# Fitting a helical minibinder to an SRPBCC family protein

The chemical problem at this site is covering a mixed surface. The target, an SRPBCC family protein from Bacteroidota, presents β-strands on which hydrophobic side chains lie among polar and charged ones. A binder has to bury the former without stranding the latter.

Target sequence: MHYIQQIEGTLQQIFPLLCPNREKDWLDGWSYDMIYSKSGFAEANCVFSTSIHGRETTFWMVSRYEPDQGIIEFVRLTPKEMVVKISIRVHQENKGITPVEVTYIYTALAEEQEKYLKQQLAEDFRKSMEWWEKAMNYYLRTGEMLGR

Starting binder, 94 residues: HEEEEEERRERIEVLREILEPLFRILEEIQEELERVRREGEGEENEEEIRRVKKAIKIVEAIIEIIIEVLADLGVIELVEEVRRRLEEFKKRNN

Modelled complex:
């Protein structure tokens, strides 16, 4: 799954917002538990988890962290469901707009998840990317979280 | 049949690509544990050691999950190689 977001901001404004500590500032409903980070921020080799009530815990590892190039990658794993390789690149600003390239590569860990991958994933991914884009742009413009 | 076999090979390749960064993460966290053990003192240090050890165990468990998926996909030689690598890590560092 691949999506290019158009974000109204600079690399220096955008890249920090991809950190779990900062996502709570602009992404409604985001919460996480840091398991390991040398600095307390998203960086190479940090490990954290997210939970949705009544669901398996999802584990995240920062597998690539190159802030000068605008690159961050994660491995996201939900036991018995899915592993996802997440790649994000914040490109060069052009006329106040920065392309943020997002790629998710999904591997099902169970057969029932393969049906979801073929039938619903593309739509769910696109909706998530559109919401992220809208929410981050709202935050960069106003300093406020886009609620609901 | 052909579609299913191609999908299987793609899953195997993605899982191979994921494993290398996970081992790199495991080694980095182990190096941090060794540094904390050398440089720290007291209860703050002990809590940090526990936290870093927890992170190591979580990454090890995630690697084990991926190994199990590879075994289910029938990639026996890769599975044996990755299991050996994980066991060597555990023996060398714990």
């Amino acid at each position: 799954m691949h999506y290019i977001q158009q974000i109204e901001g600079t690399l220096q404004q955008i890249f920090p917002l991809l950190c779990p500590n900062r996502e709570k500032d602009w992404l409604d409903g985001w919460s996480y538990d840091m398991i390991y980070s040398k600095s307390g921020f998203a960086e190479a080799n940090c490990v954290f988890s997210t939970s949705i009530h009544g669901r398996e815990t999802t584990f995240w590892m920062v597998s690539r962290y190159e802030p000068d190039q605008g690159i961050i990658e994660f491995v996201r794993l939900t036991p018995k469901e899915m592993v996802v390789k997440i790649s994000i690149r914040v490109h060069q600003e052009n006329k106040g707009i920065t392309p943020v390239e997002v790629t998710y590569i999904y591997t099902a860990l169970a057969e029932e998840q393969e049906k979801y991958l073929k039938q619903q994933l593309a739509e769910d991914f696109r909706k998530s990317m559109e919401w992220w884009e809208k929410a981050m742009n709202y935050y960069l413009r106003t300093g406020e979280m886009l609620g609901r | 049949h052909e579609e299913e076999e191609e999908e299987r090979r793609e899953r195997i390749e993605v899982l191979r690509e994921i494993l290398e960064p996970l081992f790199r993460i495991l080694e980095e966290i182990q190096e941090e544990l060794e540094r904390v053990r050398r440089e720290g003192e007291g209860e703050e240090n002990e809590e940090e050691i526990r936290r870093v050890k927890k992170a190591i165990k979580i990454v090890e468990a995630i690697i084990e999950i991926i190994i199990e998926v590879l075994a289910d996909l029938g990639v026996i030689e890769l599975v044996e190689e990755v299991r050996r690598r994980l066991e060597e890590f555990k023996k060398r560092n714990n």

The binder meets this surface with helices 1 and 2. All structures and binding effects described here are computed, and none has been measured. Each trial modifies the current lead, meaning the best design so far, and is compared with it.

## Around target Tyr36 and Asn45

Trial 1 combines I25L, E32D and R51L, and scores below the starting design. On helix 1, Ile25 rests against target Asn45 and Ser63, whereas leucine trades Ser63 for Tyr36, Val47 and Met61. The shorter binder Asp32 keeps target Tyr36 but loses Lys38, and Leu51 on helix 2 finds no lasting partner. The salt bridge from binder Arg11 to target Glu114 also disappears. The blame cannot be assigned to one mutation.

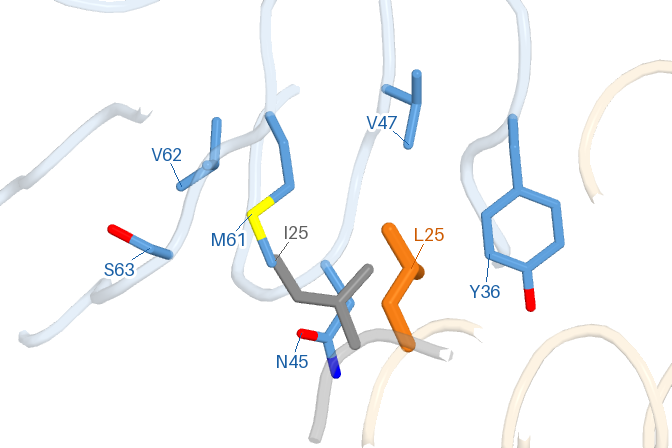
I25L near target Tyr36, Asn45, Val47, Met61 and Ser63, with the old side chain gray, the new one orange and target residues blue. Dashes in these pictures mark polar contacts in a single prediction; some don't hold up in repeat predictions, and the text doesn't count them.

Trial 2, I25T alone, is less likely to bind, by the model. The binder can no longer be placed reliably. Threonine keeps isoleucine's β-branch but is smaller and polar, so the patch at target Asn45 and Ser63 probably needs more hydrocarbon cover.

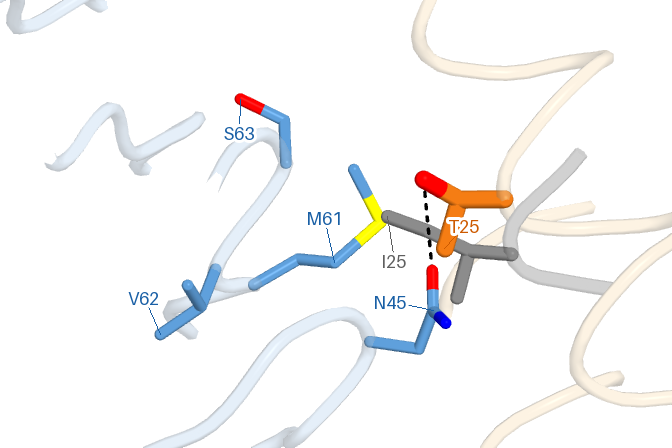
I25T beside target Asn45, Met61 and Ser63.

Trial 3, R51N, scores about level with the current lead, which stays. Binder Arg51 only grazes target Ile35, Tyr36 and Ser37, and asparagine makes no consistent contact, so there seems little to lose.

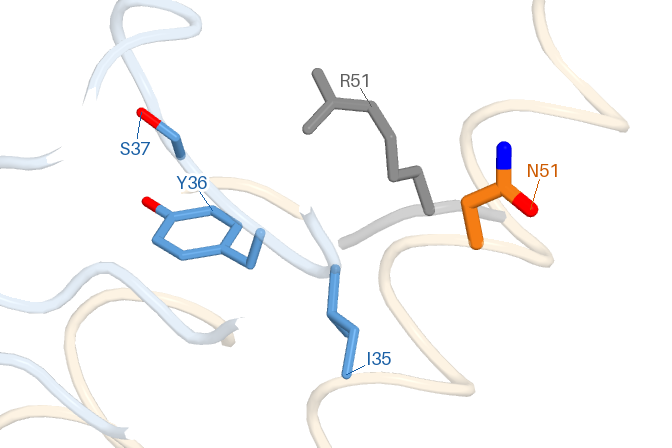
R51N near target Ile35, Tyr36 and Ser37.

Trial 4 brings together E7D, E28M and R51Y, and scores below the current lead. On helix 1, Glu7 originally brushes target Lys118 and Glu28 lies against target Asn45. The mutant's placement is too uncertain to say what any of the replacements does.

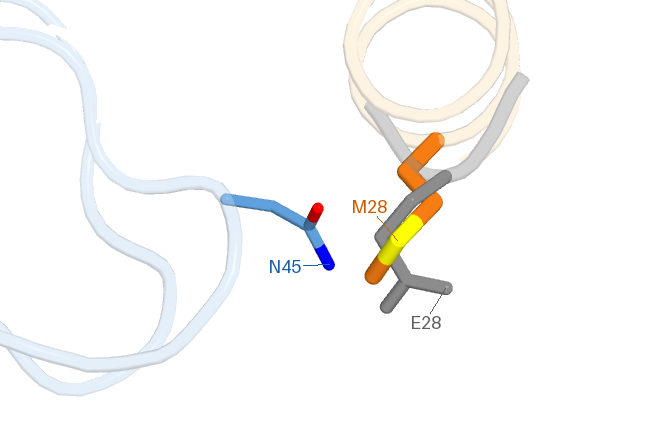
E28M beside target Asn45.

## Helix 2 over the strands

Trial 5, I58L, is far less likely to bind, by the model. Binder Ile58 sits against target Ile35 and Phe59, and with leucine no dependable binding arrangement emerges. The two side chains are isomers, which suggests that shape matters here beyond hydrophobicity.

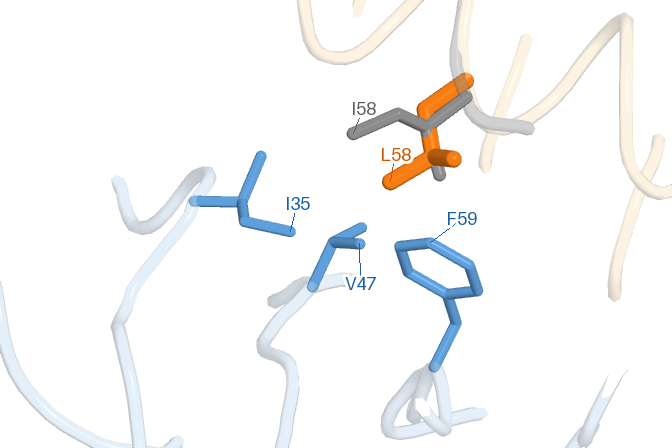
I58L among target Ile35, Val47 and Phe59.

Trial 6, with E17D, E28M and I65M, scores below the current lead. Binder Met65 extends isoleucine's contact with target Leu77 to Pro79, and binder Met28 still meets target Asn45. On helix 1, however, shortening Glu17 to aspartate breaks the salt bridge to target Lys85. That is a plausible cost, though this trial does not isolate it.

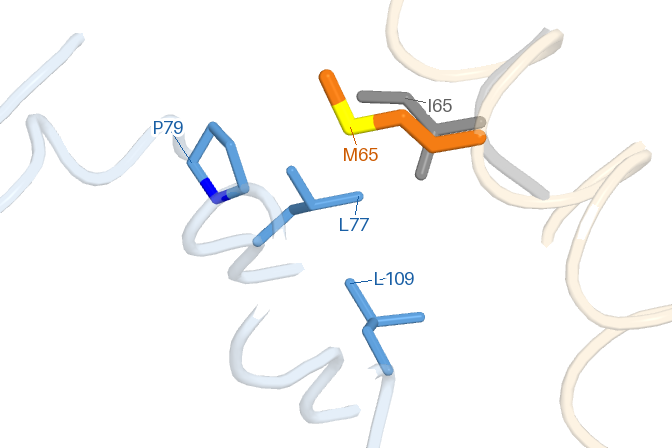
I65M near target Leu77, Pro79 and Leu109.

## Along helix 1

In trial 7, R11N scores above the starting design and becomes the current lead. Binder Arg11 lies against target Thr107 and forms a salt bridge with Glu114, while asparagine only skims target Tyr106 and Thr107. The contacts do not explain the gain. Perhaps a compact side chain lets the helix settle more easily against the strand.

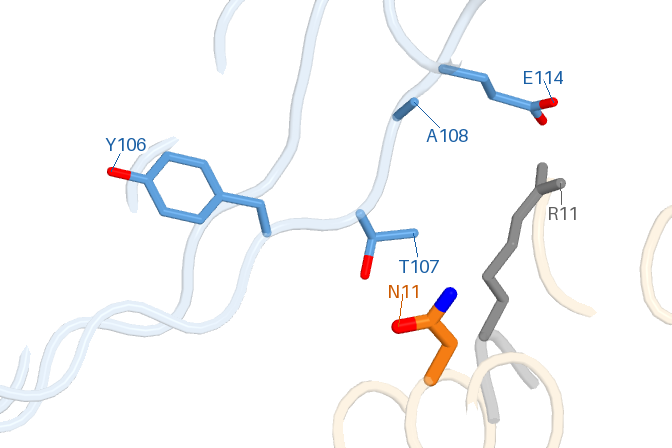
R11N near target Tyr106, Thr107 and Glu114.

Trial 8, E32F, is less likely to bind, by the model. Both glutamate and phenylalanine touch target Tyr36, so the ring gains no new partner. It also cannot accept a hydrogen bond as glutamate can, which may matter at this edge of the interface.

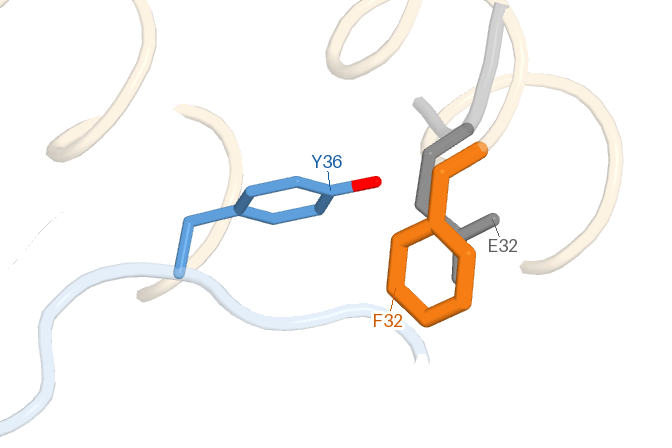
E32F beside target Tyr36.

Trial 9 introduces I18W, L22E and I29W, and scores far below the current lead. Binder Trp18 leaves target Val75 and reaches Val83 and Ile105. Binder Glu22 also loses Val75 and puts a charge against target Met61. Binder Trp29 adds target Lys38 and Asn45 to its Tyr36 contact, including a backbone hydrogen bond to Asn45, but the salt bridge from binder Glu17 to target Lys85 breaks. Extra bulk and a charge on a hydrophobic patch are both reasonable suspects.

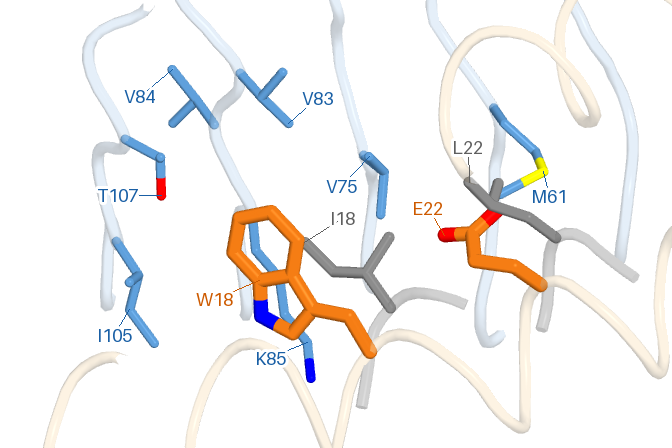
I18W and L22E near target Met61, Val75, Val83, Lys85 and Ile105.

Trial 10 pairs E28N with E77A and scores above the current lead, so both are kept. Binder Asn28 retains glutamate's hydrogen bond to target Asn45 and gives up the one to Tyr36. Position 77, on binder helix 3, has no lasting target contact in either form. Elsewhere, binder Glu7 gains a salt bridge to target Lys118, Asn11 a hydrogen bond to target Thr107, and Val14 a contact with target Tyr106. Helix 1 appears better seated, though either mutation could be responsible.

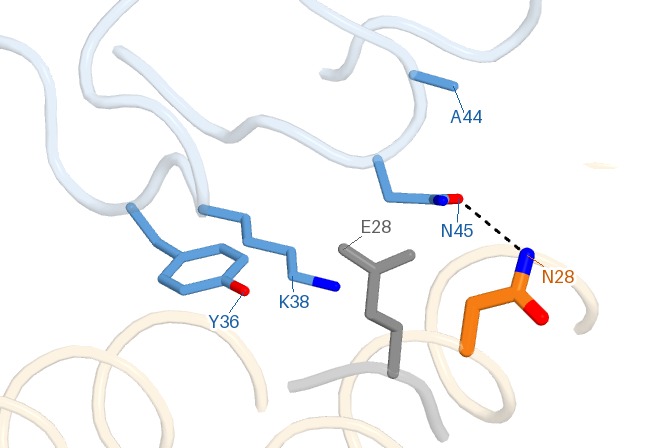
E28N near target Tyr36, Lys38 and Asn45.

With P21H, trial 11 is less likely to bind, by the model. Binder Pro21 hardly reaches target Ser63 and Val75, and histidine makes firmer contact with Ser63. Yet the three interactions just gained by binder Glu7, Asn11 and Val14 vanish, suggesting that the polar ring shifts the helix.

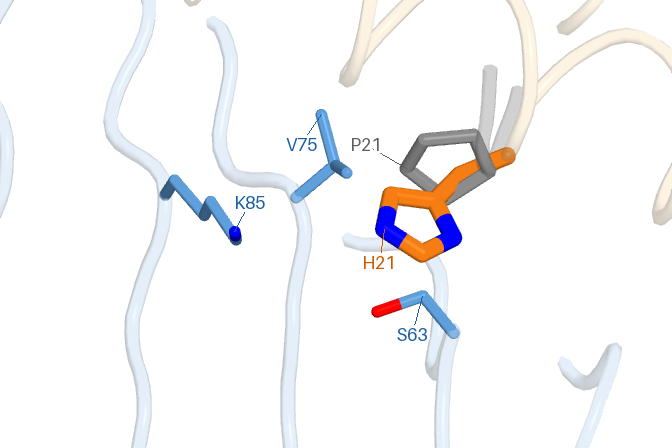
P21H near target Ser63, Val75 and Lys85.

Trial 12, L15I, scores far below the current lead. Either side chain touches target Thr107, but with isoleucine, binder Asn11 loses its hydrogen bond to Thr107 and binder Val14 loses target Tyr106 and Thr107. Branching closer to the backbone probably disturbs this close fit.

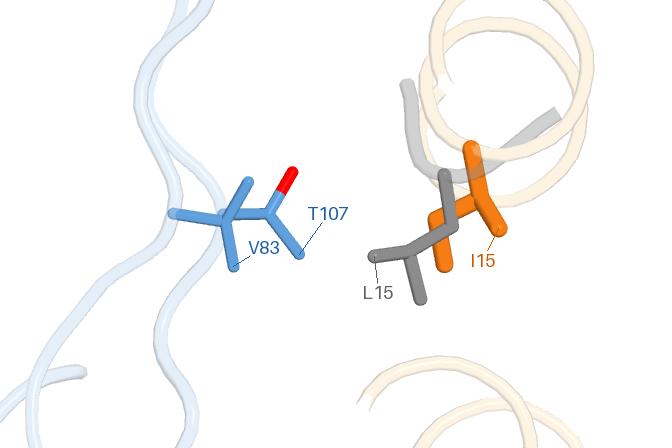
L15I beside target Val83 and Thr107.

## Helix 2, from target Phe59 to the Leu109 loop

Trial 13, I58M, is far less likely to bind, by the model. As with leucine, the binder has no reliable placement. Neither replacement is β-branched, so isoleucine's particular shape may be what suits target Ile35 and Phe59.

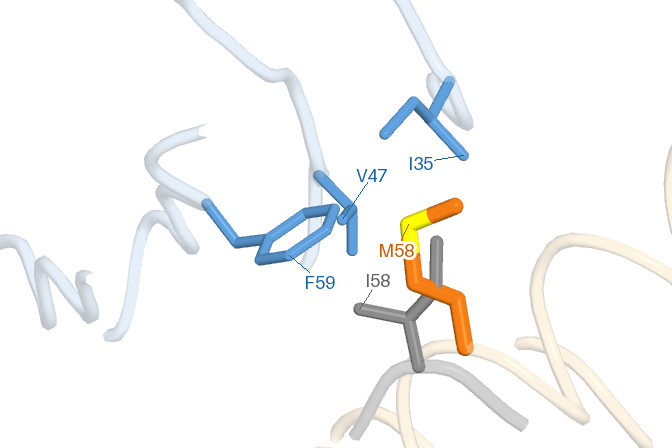
I58M among target Ile35, Val47 and Phe59.

In trial 14, V69R scores above the current lead and is carried forward. Binder Val69 touches only target Leu109. Arginine keeps that contact, adds target Ala110, hydrogen-bonds to the Ala108 backbone and forms a salt bridge with Glu114. Binder Ile62 and Ile65 also pick up target Phe59 and Pro79, respectively. Arginine likely suits the spot because its hydrocarbon stem covers the loop while its charged tip reaches polar partners.

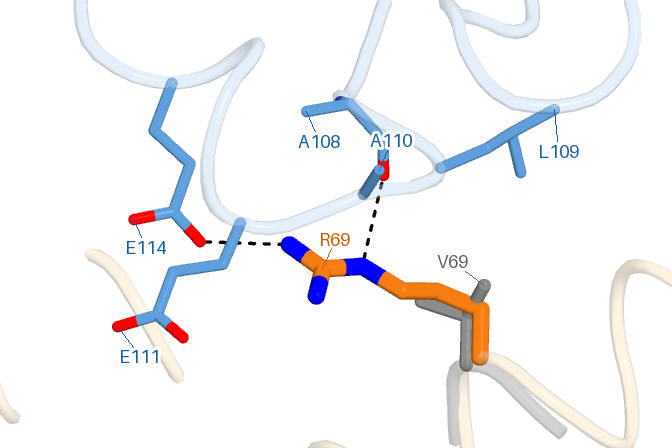
V69R beside target Ala108, Leu109, Ala110 and Glu114.

## The middle of helix 1

Trial 15 combines H1S, P21I and I29L, and is more likely to bind, by the model, so all three join the current lead. Binder Ile21 rests on target Val75 and Lys85, improving on proline's glancing contact, and restores a backbone NH to the helix. Binder residue 1 stays free of the target, and Leu29, like Ile29, only brushes it. Binder Glu32 and Glu48 gain contacts with target Tyr36, while Ala55 loses Tyr36 and Ile18 loses target Val75. P21I is the most obvious explanation, but it is not tested alone.

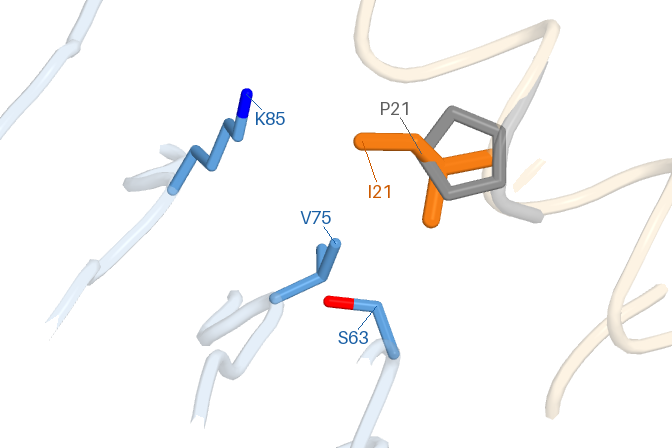
P21I near target Ser63, Val75 and Lys85.

Trial 16, R24E, scores about the same as the current lead and is not kept. Binder Arg24 by now only grazes target Ser63, and glutamate has no regular partner, which may be why reversing the charge matters so little.

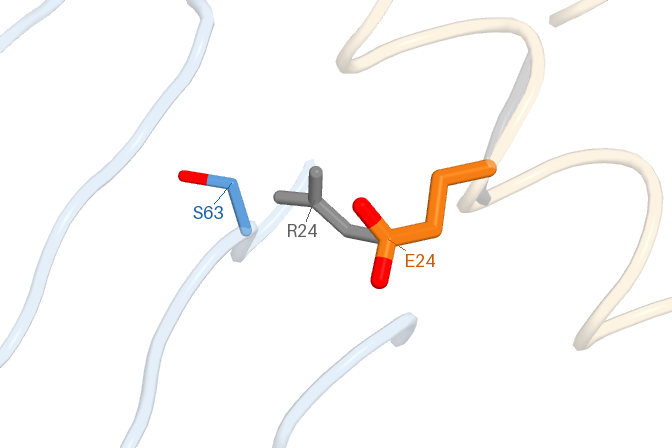
R24E near target Ser63.

## The whole interface

The best design comes from trial 15 and carries H1S, R11N, P21I, E28N, I29L, V69R and E77A. It scores far above the start, and its interface is predicted with confidence.

Final binder: SEEEEEERRENIEVLREILEILFRILENLQEELERVRREGEGEENEEEIRRVKKAIKIVEAIIEIIIERLADLGVIALVEEVRRRLEEFKKRNN

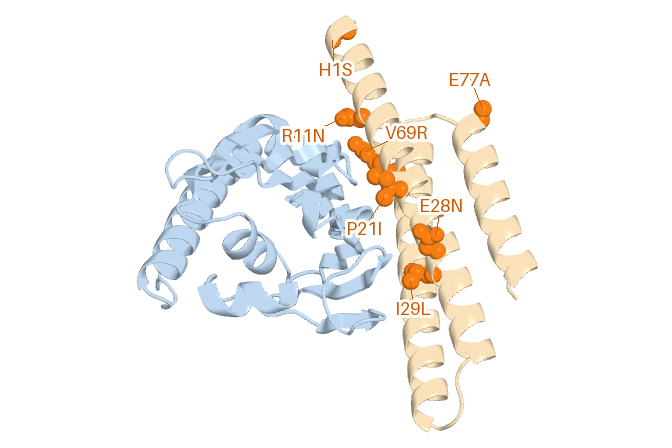
The final complex, with the target pale blue, the binder pale orange and side chains that differ from the start as orange spheres.

The predictions favor a precisely shaped hydrophobic center. On binder helix 1, Val14 and Leu15 cover target Thr107, Ile18 meets Val83, Ile21 and Leu22 meet Val75, and Ile25 spans Asn45, Met61 and Ser63. On helix 2, Ile58, Ile62 and Ile65 cover the stretch from target Ile35 and Phe59 to Leu77 and Pro79.

Around that center, they favor polar side chains of the right reach. Arginine at binder position 69 engages the target Leu109 loop and Glu114, and asparagines at 11 and 28 hydrogen-bond to target Thr107 and Asn45. Binder glutamates at 7 and 17 pair with target Lys118 and Lys85, while those at 32 and 48 hydrogen-bond to Tyr36. Binder positions 24 and 51 each tolerate a polar substitution.

The model argues most strongly against seemingly conservative swaps at binder Leu15 and Ile58. It also disfavors threonine at 25, histidine at 21, phenylalanine at 32, and the combination of tryptophans at 18 and 29 with glutamate at 22.